A minibinder against RAV1, side chain by side chain

We start with a 93-residue helical minibinder, resting mainly by its third helix against the Arabidopsis thaliana DNA-binding protein RAV1. Structures and outcomes here are computed, not measured, so every verdict on binding is a prediction from a modeled interface.

The target sequence is: GSSGSSGRSAEALFEKAVTPSDVGKLNRLVIPKHHAEKHFPLPSSNVSVKGVLLNFEDVNGKVWRFRYSYWNSSQSYVLTKGWSRFVKEKNLRAGDVVSFSRSNGQDQQLYIGWKSRSGSDLDASGPSSG

The starting binder is: PPPLTPEQLYERRQRRRRLMALFRAQARALRRARRAKRRGDRRRARALLRRFDRLERQANAIIGNAKQIPEDEGEVYAKFHNALAFEKRKILQ

Predicted structure:
């Protein structure tokens, strides 16, 4: 049966609760090594050091371009260029969850989502009376 | 992005100078802590790791007090921060 009118069939890859360092002024997101190696493999050590640009589409259709690279000195995978703009625009705070998925279609489009840890629970405030 | 103003350039130079000095001091503290651990001098190793932590807090304060840090500059600091944290974890193993 048909599921969606927008054609957004996608495989979930992983989620991460962002840390204070991920949303601070250091301008980088650390991707857990297991997830990075499984889902965003880098083709060679030379390319890994220079990094590659990955494009992620959010739920509003905006495309976010991040530099993705491997840092030998800390043995970690990171998103850098562009990440701080995403943090600011989405008002991400420590503990919020970012999610990554990939289209099942031919283009293998990457998607990025986010969910505020506390924002969705607070707007059950009392009704206005008329 | 718009070019930096003279005041922003001065702030960037001062910030970079201070942070690099702190990162170098953290690296020295770790090298000394590693040597002390190899000698069995656990008290000195712990003292040097406490010094590392104090230096890290000073670096974090400089980063946190900046109004903004350009992405290229922030990436450099992030590399040093992550590398130092990684080396500290190896000593604590």
């Amino acid at each position: 049966g048909s599921s969606g009118s927008s054609g957004r069939s996608a495989e979930a890859l992983f989620e991460k609760a962002v840390t204070p360092s991920d949303v601070g002024k250091l301008n980088r997101l650390v991707i857990p090594k297991h997830h990075a190696e499984k889902h965003f493999p880098l083709p060679s050590s030379n390319v890994s050091v220079k990094g590659v640009l990955l494009n992620f589409e959010d739920v509003n259709g905006k495309v976010w371009r991040f530099r993705y690279s491997y840092w030998n000195s800390s043995q970690s995978y990171v998103l850098t260029k562009g990440w701080s703009r995403f943090v600011k625009e989405k008002n991400l705070r420590a503990g919020d969850v970012v999610s990554f998925s990939r289209s099942n279609g031919q283009d293998q489009q990457l998607y990025i989502g986010w969910k505020s840890r506390s924002g969705s629970d607070l707007d059950a405030s009392g009704p206005s009376s008329g | 992005p718009p070019p930096l103003t003279p005041e922003q350039l001065y702030e960037r130079r001062q910030r970079r100078r201070r942070l690099m000095a702190l990162f170098r001091a953290q690296a020295r503290a770790l090298r000394r802590a590693r040597r002390a651990k190899r000698r069995g001098d656990r008290r000195r190793a712990r003292a040097l790791l406490r010094r590392f932590d104090r230096l890290e807090r000073q670096a974090n304060a400089i980063i946190g007090n900046a109004k903004q840090i350009p992405e290229d500059e922030g990436e450099v600091y992030a590399k040093f921060h992550n590398a130092l944290a990684f080396e500290k974890r190896k000593i604590l193993q």

At the end of the binder's second helix, Ile63 lies against the target's Lys25 and Leu26, while the backbones of Gly64 and Ala66 hydrogen-bond to Lys25. Along the third helix, Glu75, Ala78, Lys79 and Asn82 surround the target's Trp71, and Ala78 and His81 meet its Leu26. At the edges, the binder's Glu71 hydrogen-bonds to Gly82 and Ser84, and its Phe86 rests on Ser74 and Gln75. We compare each design with the best so far, which we call the baseline.

Consider first E75D, H81E and F86L, a combination predicted to be strongly affinity-reducing. The model cannot place this binder with confidence. Aspartate shortens Glu75's reach toward the target's Trp71 and Thr80, glutamate puts a charge beside its greasy Leu26, and leucine replaces the broad ring of Phe86. Any of these could be costly.

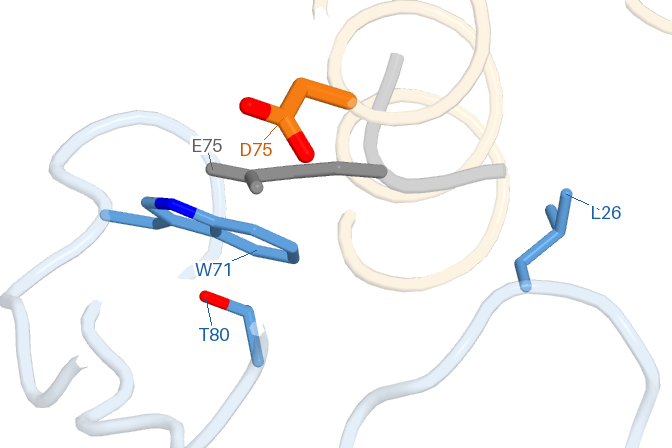
E75D beside the target's Leu26, Trp71 and Thr80, with the old side chain gray, the new one orange and target residues blue. Only one of the repeated predictions is pictured each time, with dashes for its possible hydrogen bonds; only those that persist from model to model count as bonds in the text.

With E71D, E75S and K79G introduced, predicted affinity falls sharply, and no reliable pose emerges. All three shorten a side chain at the interface. Asp71 may not reach the target's Gly82 and Ser84, while Ser75 and Gly79 give up the carbon chains that lay against its Trp71.

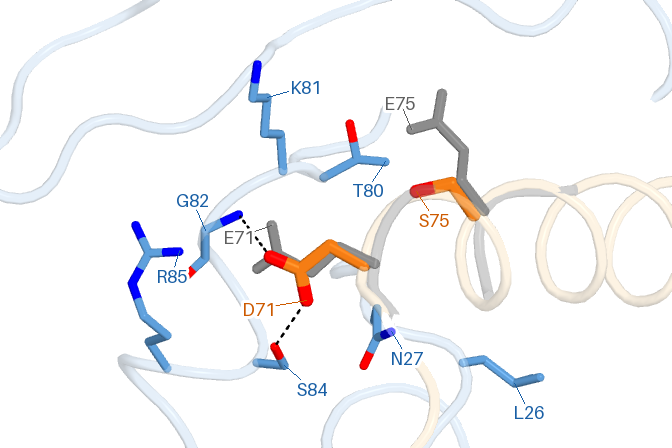
E71D and E75S near the target's Asn27, Thr80, Gly82 and Ser84.

For the binder carrying E75R alone, predicted association is heavily disfavored relative to the baseline. Its placement becomes uncertain. Arginine has plenty of carbon to lay against the target's Trp71 and Thr80, but it is larger than glutamate and opposite in charge. With the target's Arg67 and Lys81 nearby, repulsion is a plausible contributor.

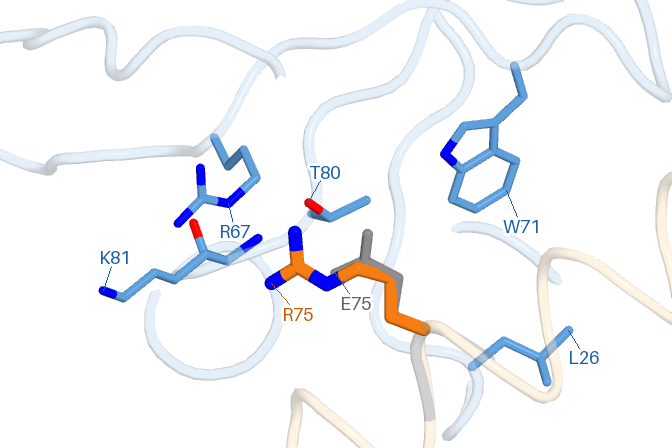
E75R overlaid on the baseline pose, with the target's Arg67, Trp71, Thr80 and Lys81.

Next come I63R, Y77M and A78E, and the predicted consequence for complex formation is a large loss. We get no dependable structure. Ile63 and Ala78 both offered nonpolar surface to the target's Leu26, and both become long and charged. Tyr77 only grazed that leucine, so its replacement seems the lesser suspect.

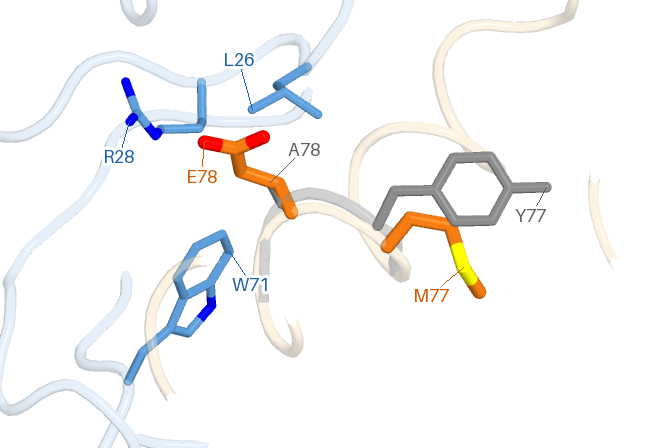
A78E and Y77M overlaid on the baseline pose, with the target's Leu26, Arg28 and Trp71.

The G74D, Y77N and A83I substitutions severely compromise predicted affinity. The binder has no convincing position. Gly74 skimmed the target's loop from Lys25 to Asn27, where a side chain may not fit. Asn77 removes a ring near the target's Leu26, and Ile83 adds bulk against its Ser73. We cannot separate their effects.

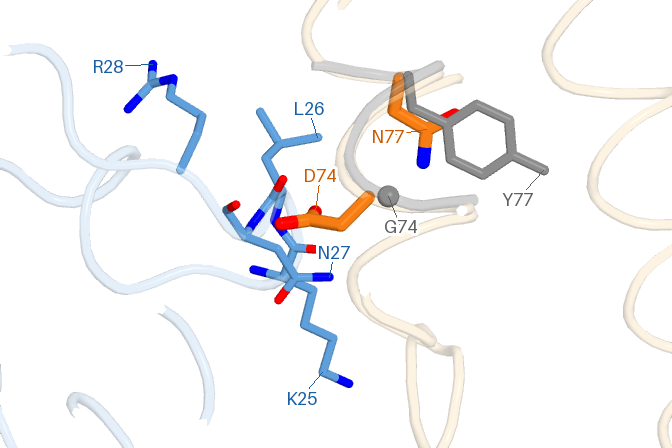
G74D and Y77N overlaid on the baseline pose, with the target's Lys25 through Arg28.

Consider H81L, which is predicted to improve binding. Curiously, histidine sat against the target's Leu26, whereas the new leucine only brushes it, and the binder's Tyr77 now makes firm contact instead. A nonpolar residue may let this patch settle better around Leu26, though the contacts do not fully explain the gain. This design becomes the baseline.

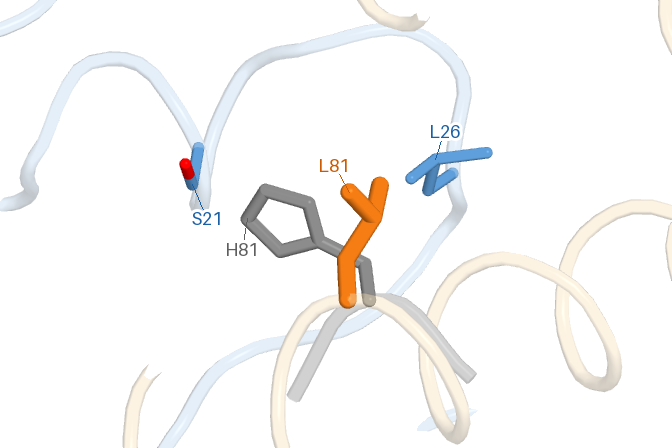
H81L with the target's Ser21 and Leu26.

G74N, on its own, is predicted to be strongly affinity-reducing. The model no longer finds a trustworthy pose. Glycine made only glancing contact with the target's Leu26, so the position looks unimportant. The likely lesson is that having no side chain is what lets the helix come so close to the loop.

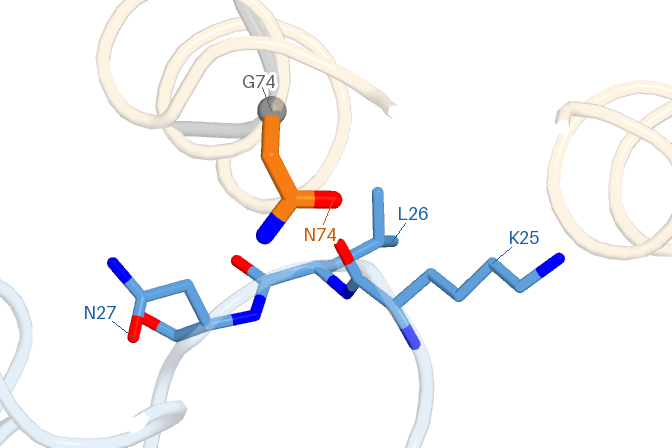
G74N overlaid on the baseline pose, with the target's Lys25, Leu26 and Asn27.

With K67R, E75P and L81A introduced, predicted affinity drops steeply, leaving the arrangement unresolved. Arg67 is a conservative change at a slight contact with the target's Lys25. Pro75 removes the glutamate from the target's Trp71 and Thr80 and may distort the helix, while Ala81 trims the leucine we have just gained.

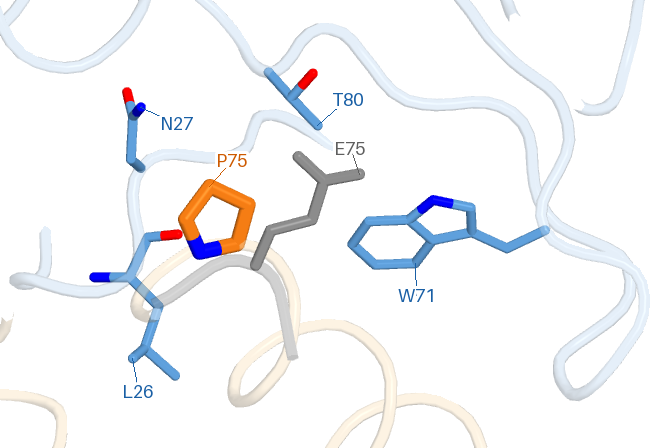
E75P overlaid on the baseline pose, with the target's Leu26, Asn27, Trp71 and Thr80.

For the binder carrying I63F, predicted association is far less favorable than for the baseline. No clear docking survives. Isoleucine fitted against the target's Leu26, and phenylalanine is also hydrophobic, but flat and larger. So greasiness alone is apparently not enough here, and shape seems to matter.

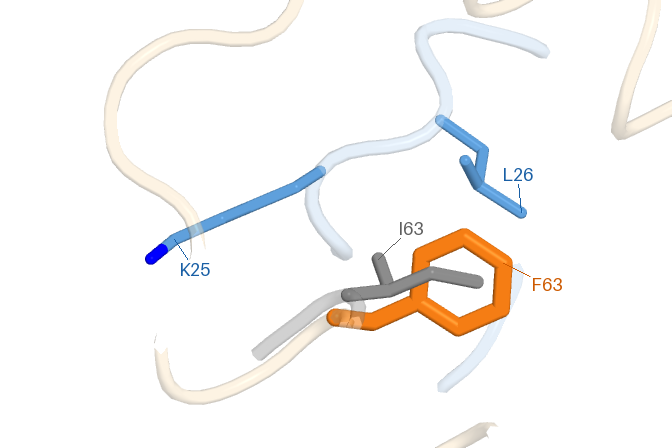
I63F overlaid on the baseline pose, with the target's Lys25 and Leu26.

Now take E71P, E75L and K79N, whose predicted consequence is a large loss. This time we have a pose to read. Leu75 keeps the contacts with the target's Trp71 and Thr80 and adds Asn27, and Asn79 stays on Trp71 and hydrogen-bonds to Ser73. But Pro71 loses the glutamate's hydrogen bonds to the target's Asn27 and Gly82 backbone, and the binder's Tyr77 leaves Leu26. The lost polar anchor is a reasonable suspect, though it is not tested alone.

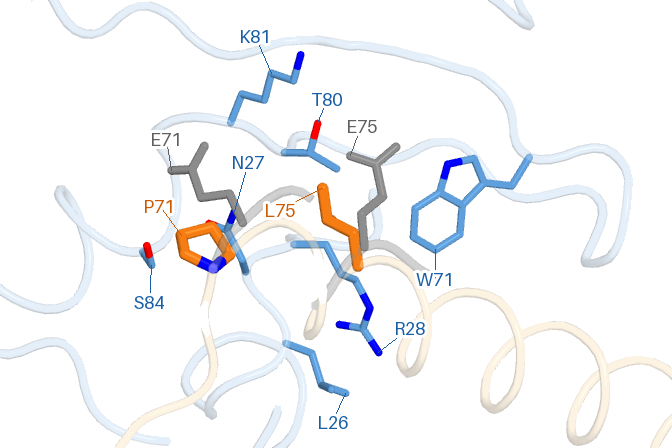
E75L and E71P among the target's Asn27, Trp71, Thr80 and Ser84.

The K79H substitution leaves predicted affinity about where it was. Histidine lies against the target's Trp71, as lysine did, and adds a hydrogen bond to Ser73. Elsewhere, the binder's Glu71 bonds to Ser84 and its Ala78 meets Arg28. Extra contacts, then, need not mean a better design, and we keep Lys79.

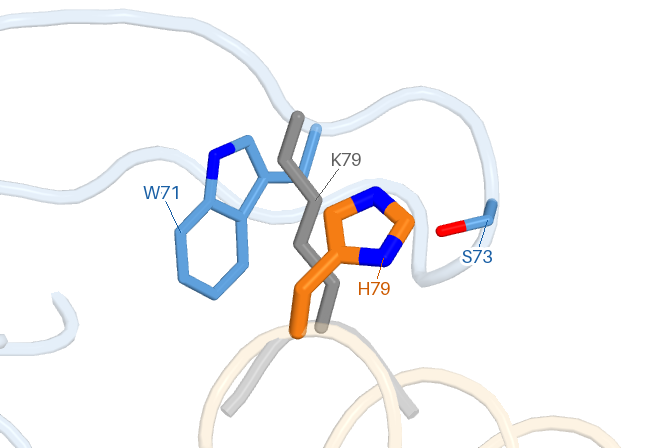
K79H with the target's Trp71 and Ser73.

Consider I69V, N82D and A83G, which together are predicted to improve binding. Asn82 hydrogen-bonded to the target's Arg28 and touched Trp71. Asp82 gives up the tryptophan contact but forms a salt bridge with the arginine, a natural match of charges. Val69 settles against the target's Lys25, which isoleucine only grazed, while Gly83 eases off Ser73 and the binder's Tyr77 loses its hold on Leu26. The salt bridge is an attractive explanation, but the credit belongs to the group, and all three enter the baseline.

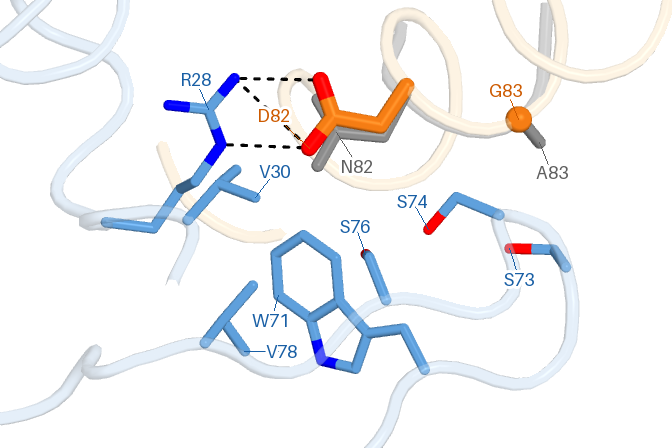
N82D and A83G near the target's Arg28, Trp71, Ser73 and Ser74.

Consider next K67Y, L81E and F86L, a set predicted to be strongly affinity-reducing. The pose is again in doubt. Tyr67 brings a ring near the target's Lys25, Glu81 replaces a leucine that now sits firmly on Leu26, and Leu86 offers less surface to Ser74 and Gln75. Glu81 and Leu86 also appeared together in our first design, so we still cannot tell them apart.

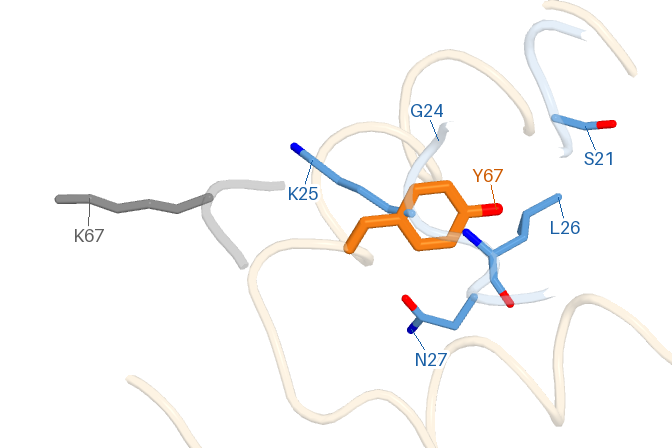
K67Y overlaid on the baseline pose, with the target's Gly24 through Asn27.

With L19V, A21P and G64E introduced, predicted affinity rises. Glu64 keeps glycine's backbone hydrogen bond to the target's Lys25, adds one to that lysine's backbone, and lies against Gly24 and Lys25. Unlike position 74, this glycine site evidently has room. Positions 19 and 21, in the first helix, make no steady target contact before or after. Glu64 is therefore the likeliest source of the gain, though indirect effects remain possible, and we carry all three forward.

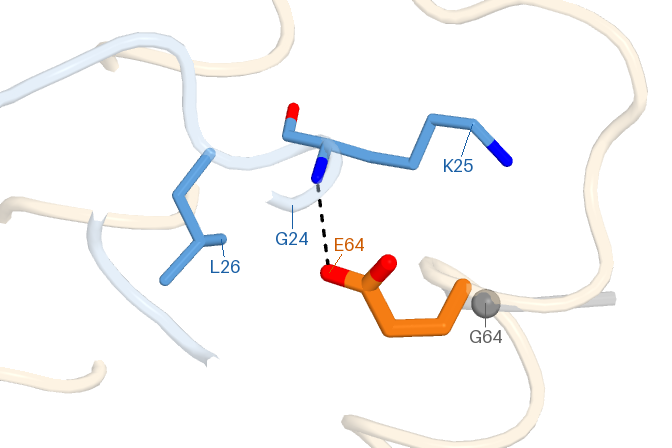
G64E with the target's Gly24, Lys25 and Leu26.

For the binder carrying I63Q, predicted association is strongly disfavored relative to the baseline. The model cannot settle on a placement. Glutamine puts a polar amide where isoleucine met the target's Leu26. Taken with phenylalanine, this suggests that the site needs something both nonpolar and compact.

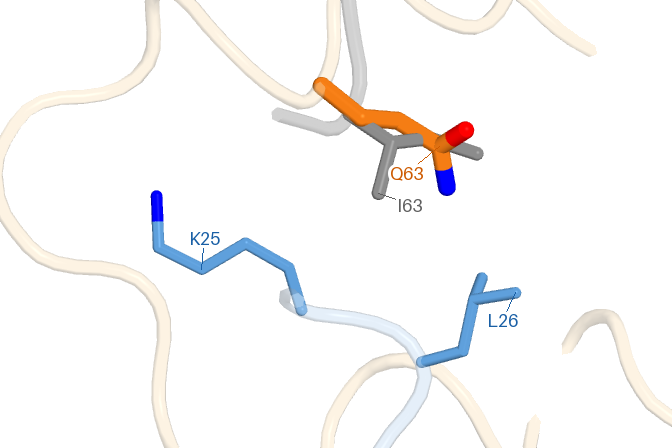
I63Q overlaid on the baseline pose, with the target's Lys25 and Leu26.

Now we have I63E, G74Q and F86M, and the predicted consequence is a large loss. There is no credible complex to inspect. Glu63 brings charge to the target's Leu26, and Gln74 probably crowds the same loop. Both positions have already proved sensitive alone, so we learn little about methionine replacing the ring against the target's Ser74 and Gln75.

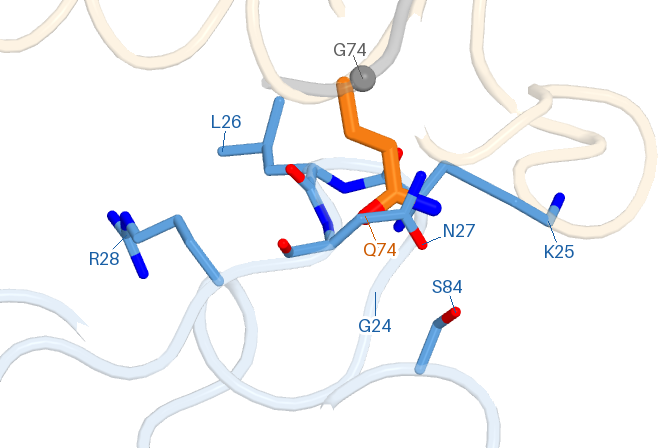
G74Q overlaid on the baseline pose, with the target's Gly24 through Arg28 and Ser84.

The A78M, K79I and D82Y substitutions badly compromise predicted affinity. The binding geometry is left undetermined. Ala78 nestled among the target's Leu26, Arg28 and Trp71, where methionine may be too big. Ile79 puts a branched chain against that tryptophan, and Tyr82 removes the charge that paired with Arg28. Crowding and the lost salt bridge could both contribute.

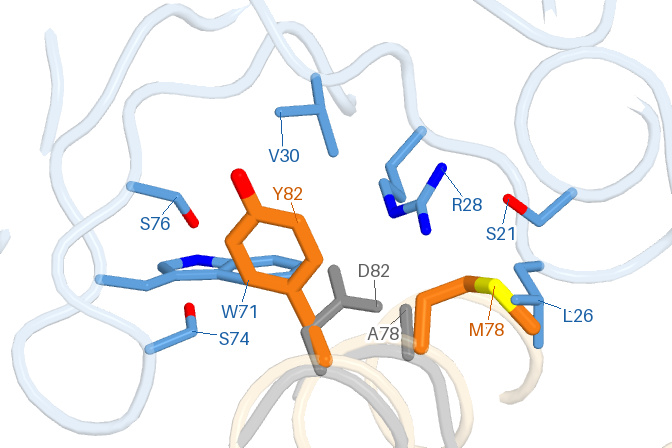
D82Y and A78M overlaid on the baseline pose, with the target's Leu26, Arg28, Val30 and Trp71.

The best design overall carries L19V, A21P, G64E, I69V, H81L, N82D and A83G. It is predicted to bind far better than the start, with a confidently modeled interface.

Its sequence is: PPPLTPEQLYERRQRRRRVMPLFRAQARALRRARRAKRRGDRRRARALLRRFDRLERQANAIIENAKQVPEDEGEVYAKFLDGLAFEKRKILQ

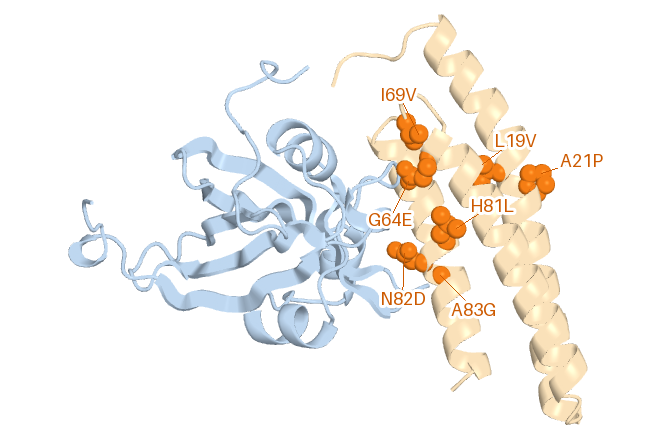
The final complex, with the target pale blue, the binder pale orange and the side chains that differ from the start as orange spheres.

So what does this target want? The predictions favor a close, nonpolar fit around its Leu26, supplied by the binder's Ile63, Ala78 and Leu81, with glycine at 74 apparently leaving clearance. Against the target's Trp71 they favor keeping Glu75, with either lysine or histidine at 79. These preferences are best supported at 63, 74, 75, 79 and 81, where substitutions were tested alone.

Around that center, the favored design uses acidic side chains. The binder's Asp82 pairs with Arg28, its Glu71 reaches Gly82, Ser84 and Arg85, and its Glu64 holds the loop at Gly24 and Lys25. The binder's Val69 rests on Lys25, and its Phe86 covers Ser74 and Gln75. The evidence for these positions comes only from grouped changes.

The predictions argue against an aromatic or polar residue at 63, added bulk at 74, and a reversed charge at 75. More tentatively, they discourage enlarging Ala78, putting a charge at 81, or stripping the acid from 71 or 82.